Student: The target is a DUF3568 domain-containing protein from Spirosoma: MNNIFCGLFIVGILSACSGNGDLSISVSDSDDEYEFVAKYDKAKTQRVQDFINARMAPATSVKGDHVDITTKLDDNTEFKLEEDEGRLRILLDKDANTDASYHRIKSMCEGVKRIIQEK

The starting nanobody, numbered sequentially along its chain, is: EVQLVESGGGLVQPGGSLRLSCAASGRTSSISLMGWFRQAPGQEREFVALISWKNGFKDYSDSAKGRFTISRDNAKNTVYLQMNSLKPEDTGVYFCAAIISSSVSQTYWGQGTQVTVSS

Co-folded model of the target and the binder:
């Protein structure tokens, strides 16, 4: 489920139109799943890591070069987290989570989007 | 290590306002984010607001958007949470958090300050 069709953009994104593909964001929000996939400047990796760790608190922090895990938070929010330098994928199964859990993860991903879009 | 001292909690009626303060001391140079979390009795600690220490980026939970404002005073190593239009659902212990940017992920917590919204 890592290959989301790139033509699905839910929110108008003010991309820097550089020829290097520094930033891409794909969001899929169906009845069954919420998926957030982003590639961004590797220099923002630490800020994104710090932010998602803060939003997952007090649950287990994420650190390292490669992360590919199923994460379960203190409120039983459960999602797949894939993280690498300049790359993040979040996948949440809506049937396995409450509406509150879905909104928590969606809100976190919207915060990541704002961070990676900063100049 | 970082020490966090919260203040400003109290008892207010619905519709009232409070301003929380959190002063950071100790080894504060590595702080990446500061913020506020809250915990009602019998519930998990939940995110309220975050602010980036370096550039002032702000993020809020859905329940806080439009009612709460996070701000910082870097000269005093202090973060504030202005809480307006308070509701009984906002009742809980509010914890200050400082997220450290380092190779080892660390979050430091204050002891908490009680906010009670009751008629």

Every structure and every change in binding here is a prediction, not a measurement.

What is the net effect on binding when this first template is altered to give Asn55→Thr/Phe57→Trp?

Tutor: A predicted net loss. In CDR2, Trp57 keeps the phenylalanine's contacts with target Phe51, Arg114 and Ile115 and adds Gly111 and Glu118. However, Thr55 lacks the asparagine's hydrogen bond to target Glu118, and binder Lys58 loses its backbone bond to Arg114. Either mutation could be responsible, and neither is kept.

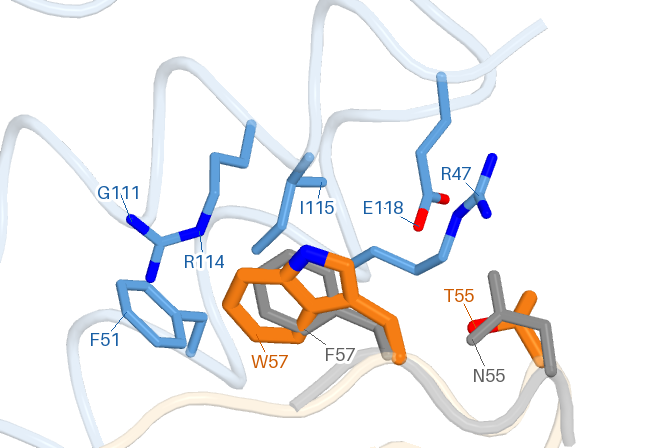
Asn55→Thr/Phe57→Trp near target Phe51, Arg114, Ile115 and Glu118, with old side chains gray, new ones orange and target residues blue. The close-ups each come from a single predicted structure, whose polar contacts are dashed; a bond that most other predictions lack is treated as absent in the text.

Student: True or false: Leu33→Phe would cost the binder some of its binding.

Tutor: False; it is predicted to gain binding, and this mutant becomes the template. Both CDR1 side chains lie against Asp50 and Phe51 on a target helix. The ring may fill that space better, although the partners are the same and binder Leu50 loses touch with target Arg55.

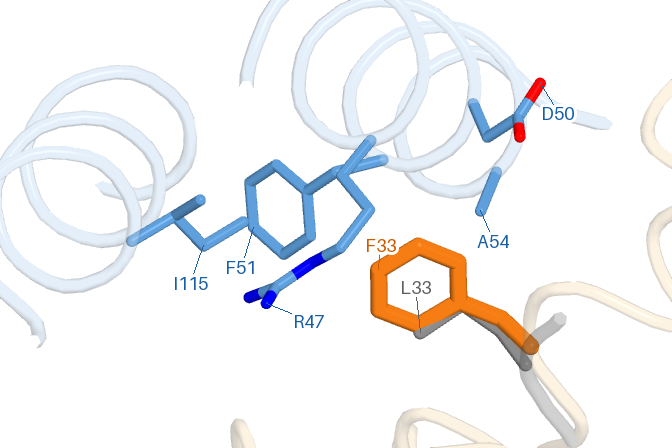
Leu33→Phe beside target Arg47, Asp50 and Phe51.

Student: If the binder carried Leu50→Met, would its binding get stronger?

Tutor: No, it is expected to weaken greatly. Leu50 in CDR2 rests on target Phe51 and Ala54, and methionine reaches both, plus Arg55. The contacts alone don't explain the loss; perhaps branched leucine fits better than a flexible chain.

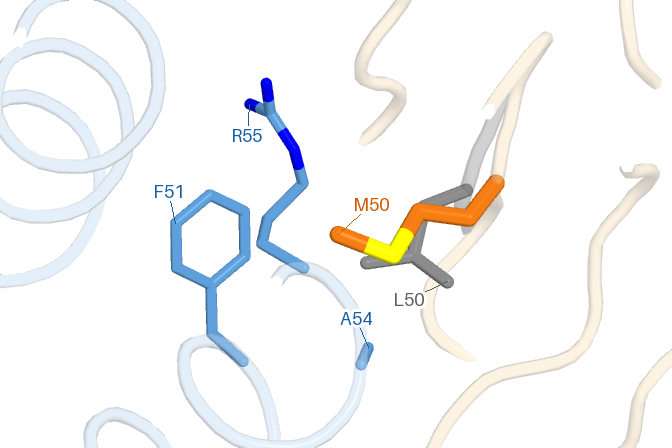
Leu50→Met with target Phe51, Ala54 and Arg55.

Student: After Leu50→Phe/Ser103→Gln, does the binder bind more or less avidly?

Tutor: Far less avidly, by prediction. Binder Phe50 meets target Ala54 and Arg55 but leaves Phe51. Binder Phe57 also loses Phe51, and the backbone bond from Lys58 to target Arg114 goes. In CDR3, Gln103 gives up only a faint touch on target Lys63, so I suspect the bulky ring, though this mutant doesn't isolate it.

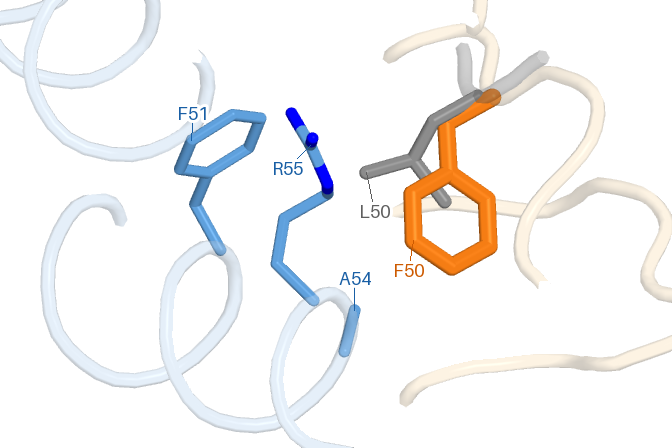
Leu50→Phe with target Phe51, Ala54 and Arg55.

Student: What is the net effect of Asp59→Asn?

Tutor: A large computed loss. Asp59 in CDR2 lies against target Phe51 and forms salt bridges with Arg55 and Arg114. Asparagine is similar in size but neutral, which suggests the charge matters. The mutant cannot be placed reliably on the target, so its contacts are unknown.

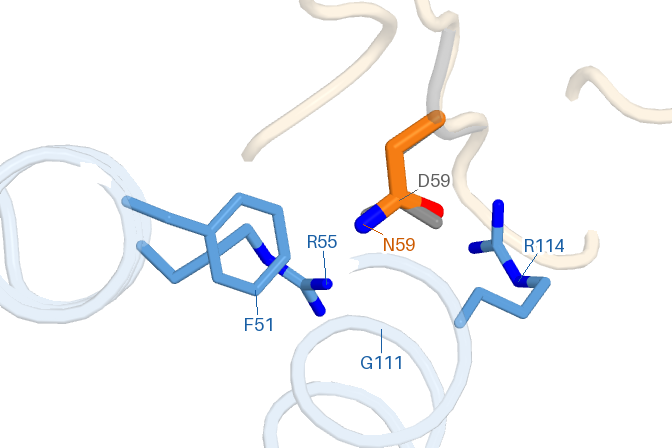
Asp59→Asn laid onto the template's pose, near target Phe51, Arg55 and Arg114.

Student: True or false: Ser103→Tyr would cost some binding.

Tutor: False; modelled binding is retained. Tyrosine, like serine, only grazes target Lys63. Binder Ser105 gains a contact with that lysine, but with no clear benefit the template stays as it is.

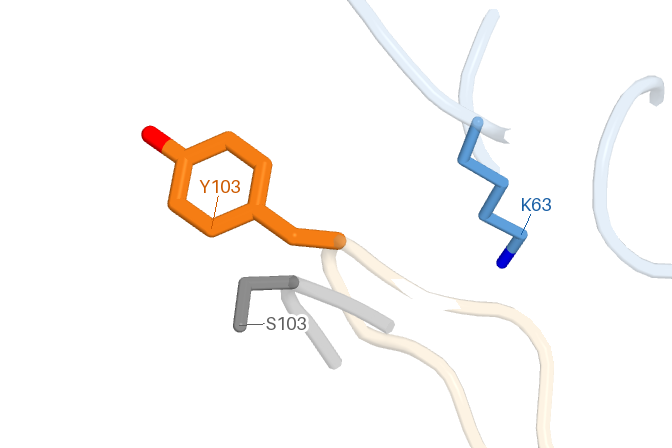
Ser103→Tyr near target Lys63.

Student: Would Ile99→Leu make binding stronger?

Tutor: No, it is predicted to stay about the same. Ile99 in CDR3 sits on target Ala54, and leucine adds Asp50 and Asn53. Binder Leu50 regains target Arg55, while binder Ser105 loses its hydrogen bond to Asn53, so the changes may cancel.

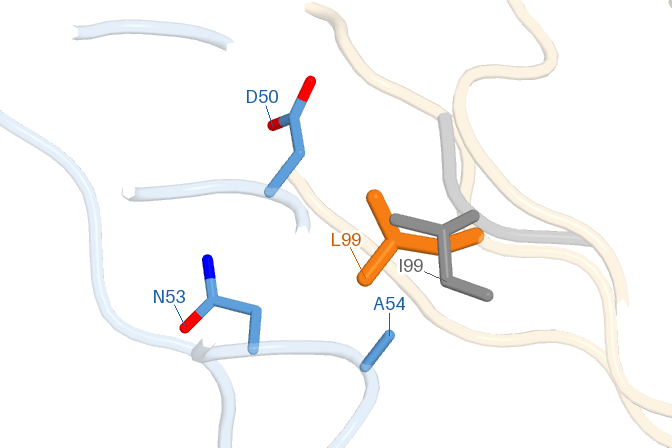
Ile99→Leu beside target Asp50, Asn53 and Ala54.

Student: After Phe57→Asp, is binding more or less avid?

Tutor: Much less avid, in the model. The ring's contacts with target Phe51, Arg114, Ile115 and Glu118 give way to a negative charge near Glu118, which probably repels it. Binder Lys58 also loses its backbone bond. New contacts from binder Arg45 and Ser52, to target Pro58 and Arg47 respectively, don't compensate.

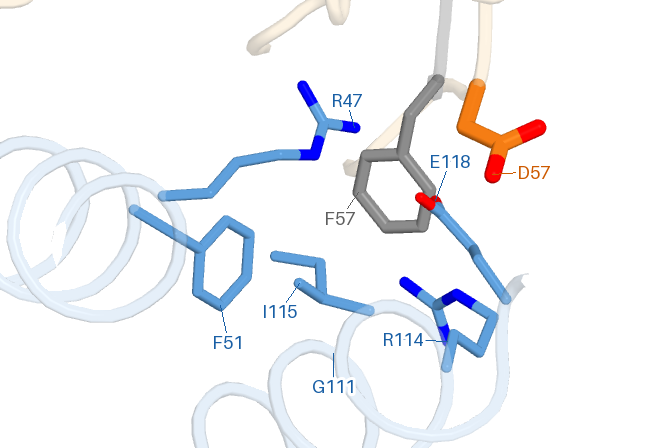
Phe57→Asp among target Phe51, Arg114, Ile115 and Glu118.

Student: What net effect does Val104→Phe have?

Tutor: None is predicted. Either side chain at this CDR3 position merely brushes target Lys63, so the ring seems to find nothing extra to cover.

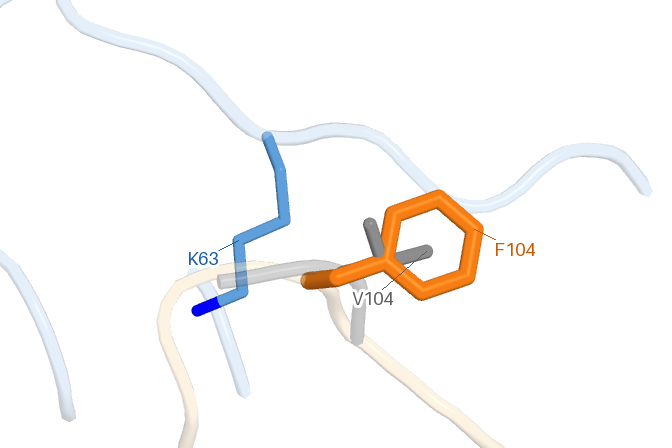
Val104→Phe near target Lys63.

Student: True or false: Leu50→Ala would cost the binder some binding.

Tutor: True, the predicted loss is large, and no dependable bound structure emerges. Alanine is presumably too short to fill the space leucine occupies against target Phe51 and Ala54.

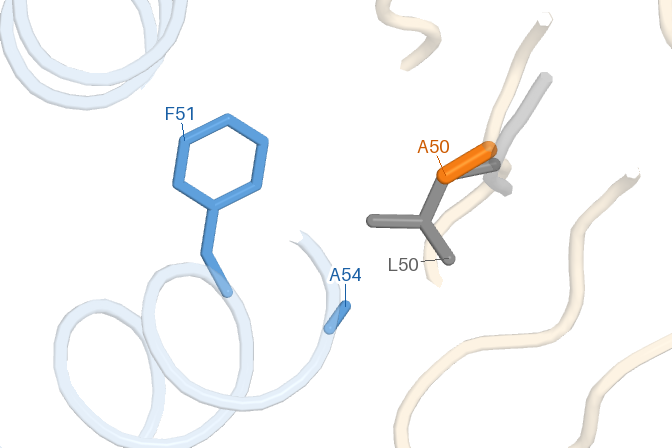
Leu50→Ala with target Phe51 and Ala54.

Student: If the binder carried Asn55→Trp/Asp59→Trp, would it bind more strongly?

Tutor: No, it is expected to bind far more weakly, and its placement is uncertain. Bulky rings replace the side chains that hydrogen-bond to target Glu118 and pair with Arg55 and Arg114. Given Asp59→Asn, losing the charge could be enough, but the share due to Trp55 is unknown.

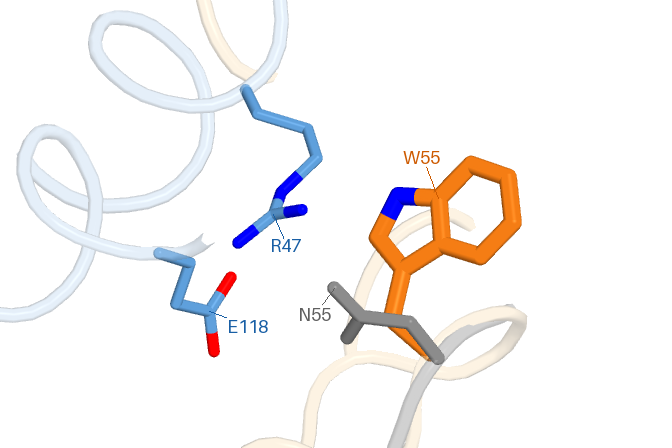
Asn55→Trp laid onto the template's pose, near target Arg47 and Glu118.

Student: After Ser52→Tyr/Lys58→Thr, does the binder bind more or less avidly?

Tutor: More avidly, the prediction says, and both CDR2 mutations join Phe33 in the template. Ser52 hardly reaches target Arg47, whereas Tyr52 lies against it, and aromatic rings suit arginine's flat charged group. Thr58 keeps the backbone bond to target Arg114. Binder Arg45 and Leu50 gain target Pro58 and Arg55 respectively, while binder Phe57 loses Phe51. Tyrosine is a plausible cause, but neither mutation appears alone.

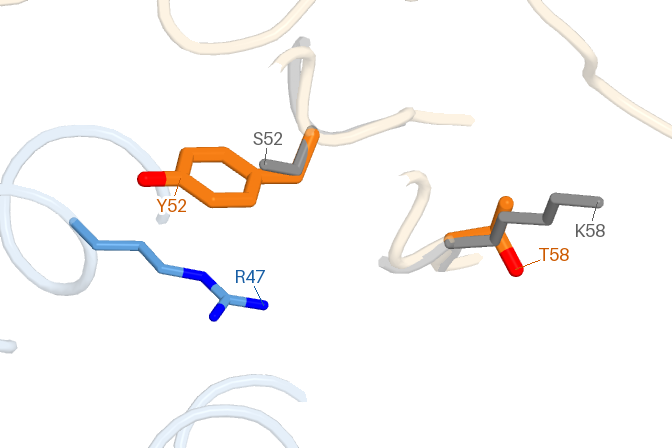
Ser52→Tyr/Lys58→Thr with target Arg47.

Student: What is the net effect of Thr58→Trp on this template?

Tutor: A net loss in predicted binding. The backbone hydrogen bond to target Arg114 survives, so the contacts offer no explanation.

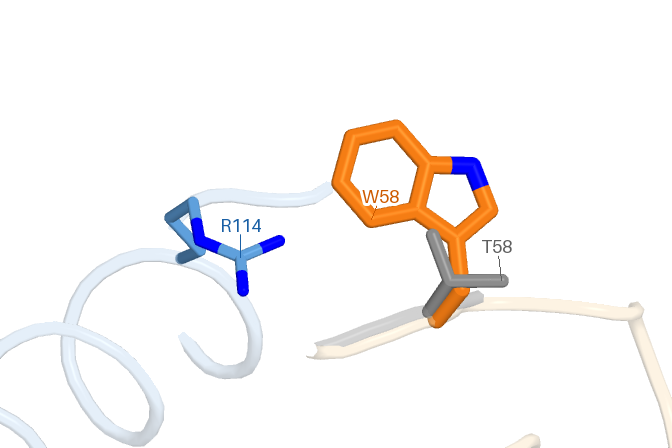
Thr58→Trp beside target Arg114.

Student: True or false: Ser101→His would cost some binding.

Tutor: False; computed binding holds about level. Histidine preserves this CDR3 serine's hydrogen bond to target Asp50 and also leans on Gln46 and Asp50, with no evident gain. Serine stays.

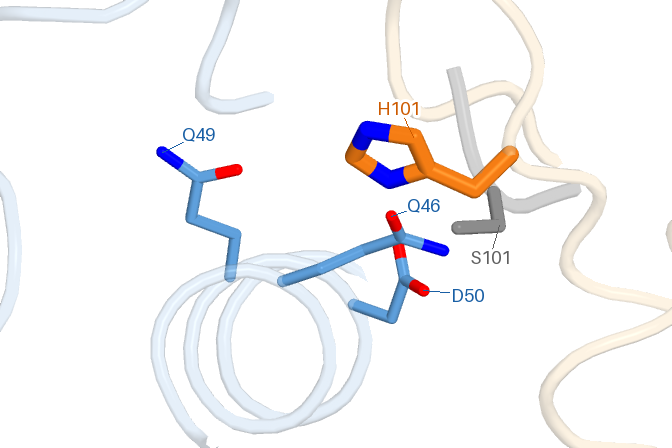
Ser101→His near target Gln46, Gln49 and Asp50.

Student: Would binding get stronger with Ile99→Arg?

Tutor: No, it is predicted to weaken sharply, leaving no trustworthy model of the complex. In this template Ile99 nestles against target Asp50 and Ala54. Despite the nearby acid, a long, charged side chain probably fits poorly there.

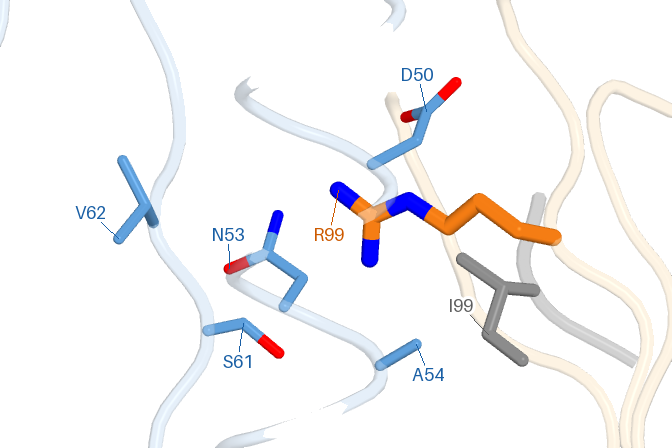
Ile99→Arg near target Asp50, Asn53 and Ala54.

Student: After Asn55→Gly, is binding more or less avid?

Tutor: Apparently neither; modelled binding looks unchanged. The hydrogen bond to target Glu118 disappears and binder Leu50 loses target Arg55, but binder Phe57 gains target Phe51 and Gly111. That bond seems dispensable, at least when the nearby ring can settle in.

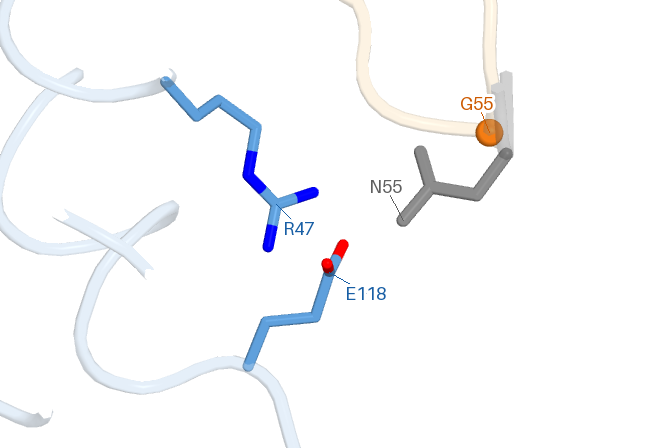
Asn55→Gly near target Arg47 and Glu118.

Student: What is the net effect of Ser103→Thr/Val104→Trp?

Tutor: No net effect is predicted. Thr103 stays at the fringe. Where valine just skims target Lys63, Trp104 contacts target Gln49, Ile52, Val62, Val67 and Glu83 and hydrogen-bonds to the Gly64 backbone. The contacts don't reveal why this brings no gain, and the template is unchanged.

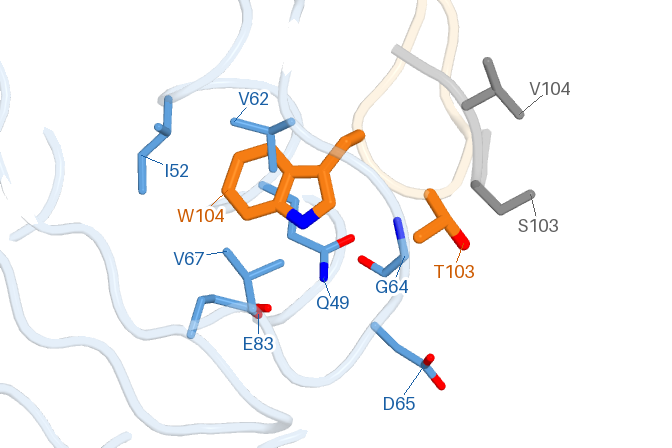
Ser103→Thr/Val104→Trp, with the old binder laid onto the new pose, near target Gln49, Ile52, Val62, Gly64, Val67 and Glu83.

Student: True or false: Thr58→Trp/Ser101→Tyr would cost the binder some binding.

Tutor: True, and the predicted cost is heavy. Trp58 keeps its backbone bond to target Arg114 and now rests against it. Tyr101 loses the hydrogen bond to target Asp50, and binder Arg45 leaves target Pro58. Since Thr58→Trp alone does less harm, the tyrosine probably adds to the loss.

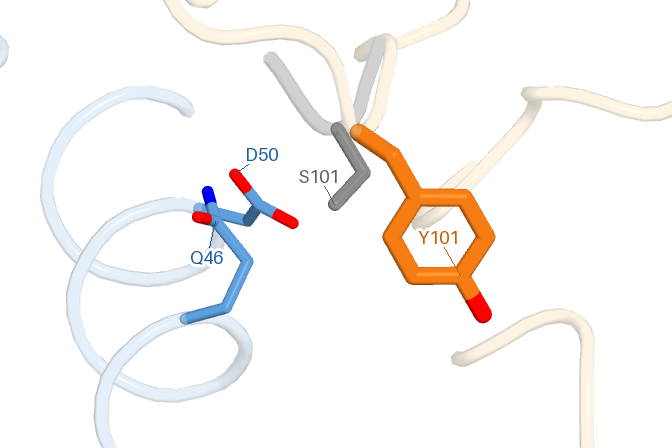
Ser101→Tyr near target Gln46 and Asp50.

Student: Which design is best overall?

Tutor: The one carrying Leu33→Phe/Ser52→Tyr/Lys58→Thr, which has a confidently modelled interface and is predicted to bind far better than the start: EVQLVESGGGLVQPGGSLRLSCAASGRTSSISFMGWFRQAPGQEREFVALIYWKNGFTDYSDSAKGRFTISRDNAKNTVYLQMNSLKPEDTGVYFCAAIISSSVSQTYWGQGTQVTVSS

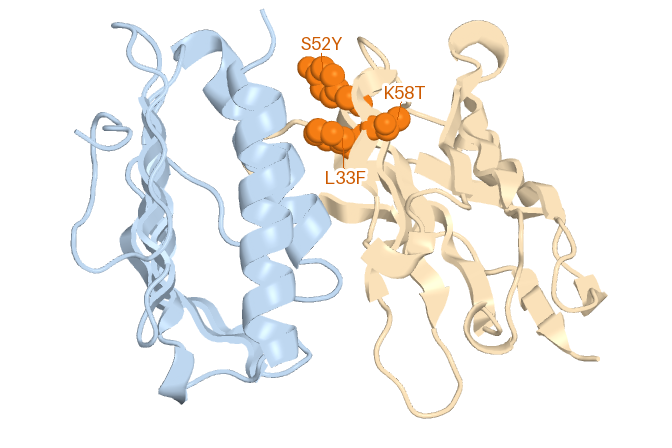
The final complex, with the target pale blue, the binder pale orange and the side chains that differ from the start as orange spheres.

Student: So what does this target want from a binder?

Tutor: The predictions favor well-fitted hydrophobic side chains over the target helix bearing Asp50, Phe51 and Ala54: phenylalanine at binder position 33, leucine at 50, and isoleucine or leucine at 99. They also favor binder Phe57 against target Arg114 and Ile115, and binder Tyr52, accompanied by Thr58, against target Arg47. Framework residues Phe37, Arg45 and Trp109 cover the target loop at Ala57 and Pro58.

Among polar contacts, they favor the negative charge of binder Asp59 between target Arg55 and Arg114, and serine or histidine at binder 101 to hydrogen-bond with target Asp50. They disfavor replacing binder Leu50, neutralizing Asp59, aspartate at 57, arginine at 99, tryptophan at 58 and probably tyrosine at 101. Larger side chains at 103 and 104 can be tolerated, but bring no predicted gain even when they touch more of the target.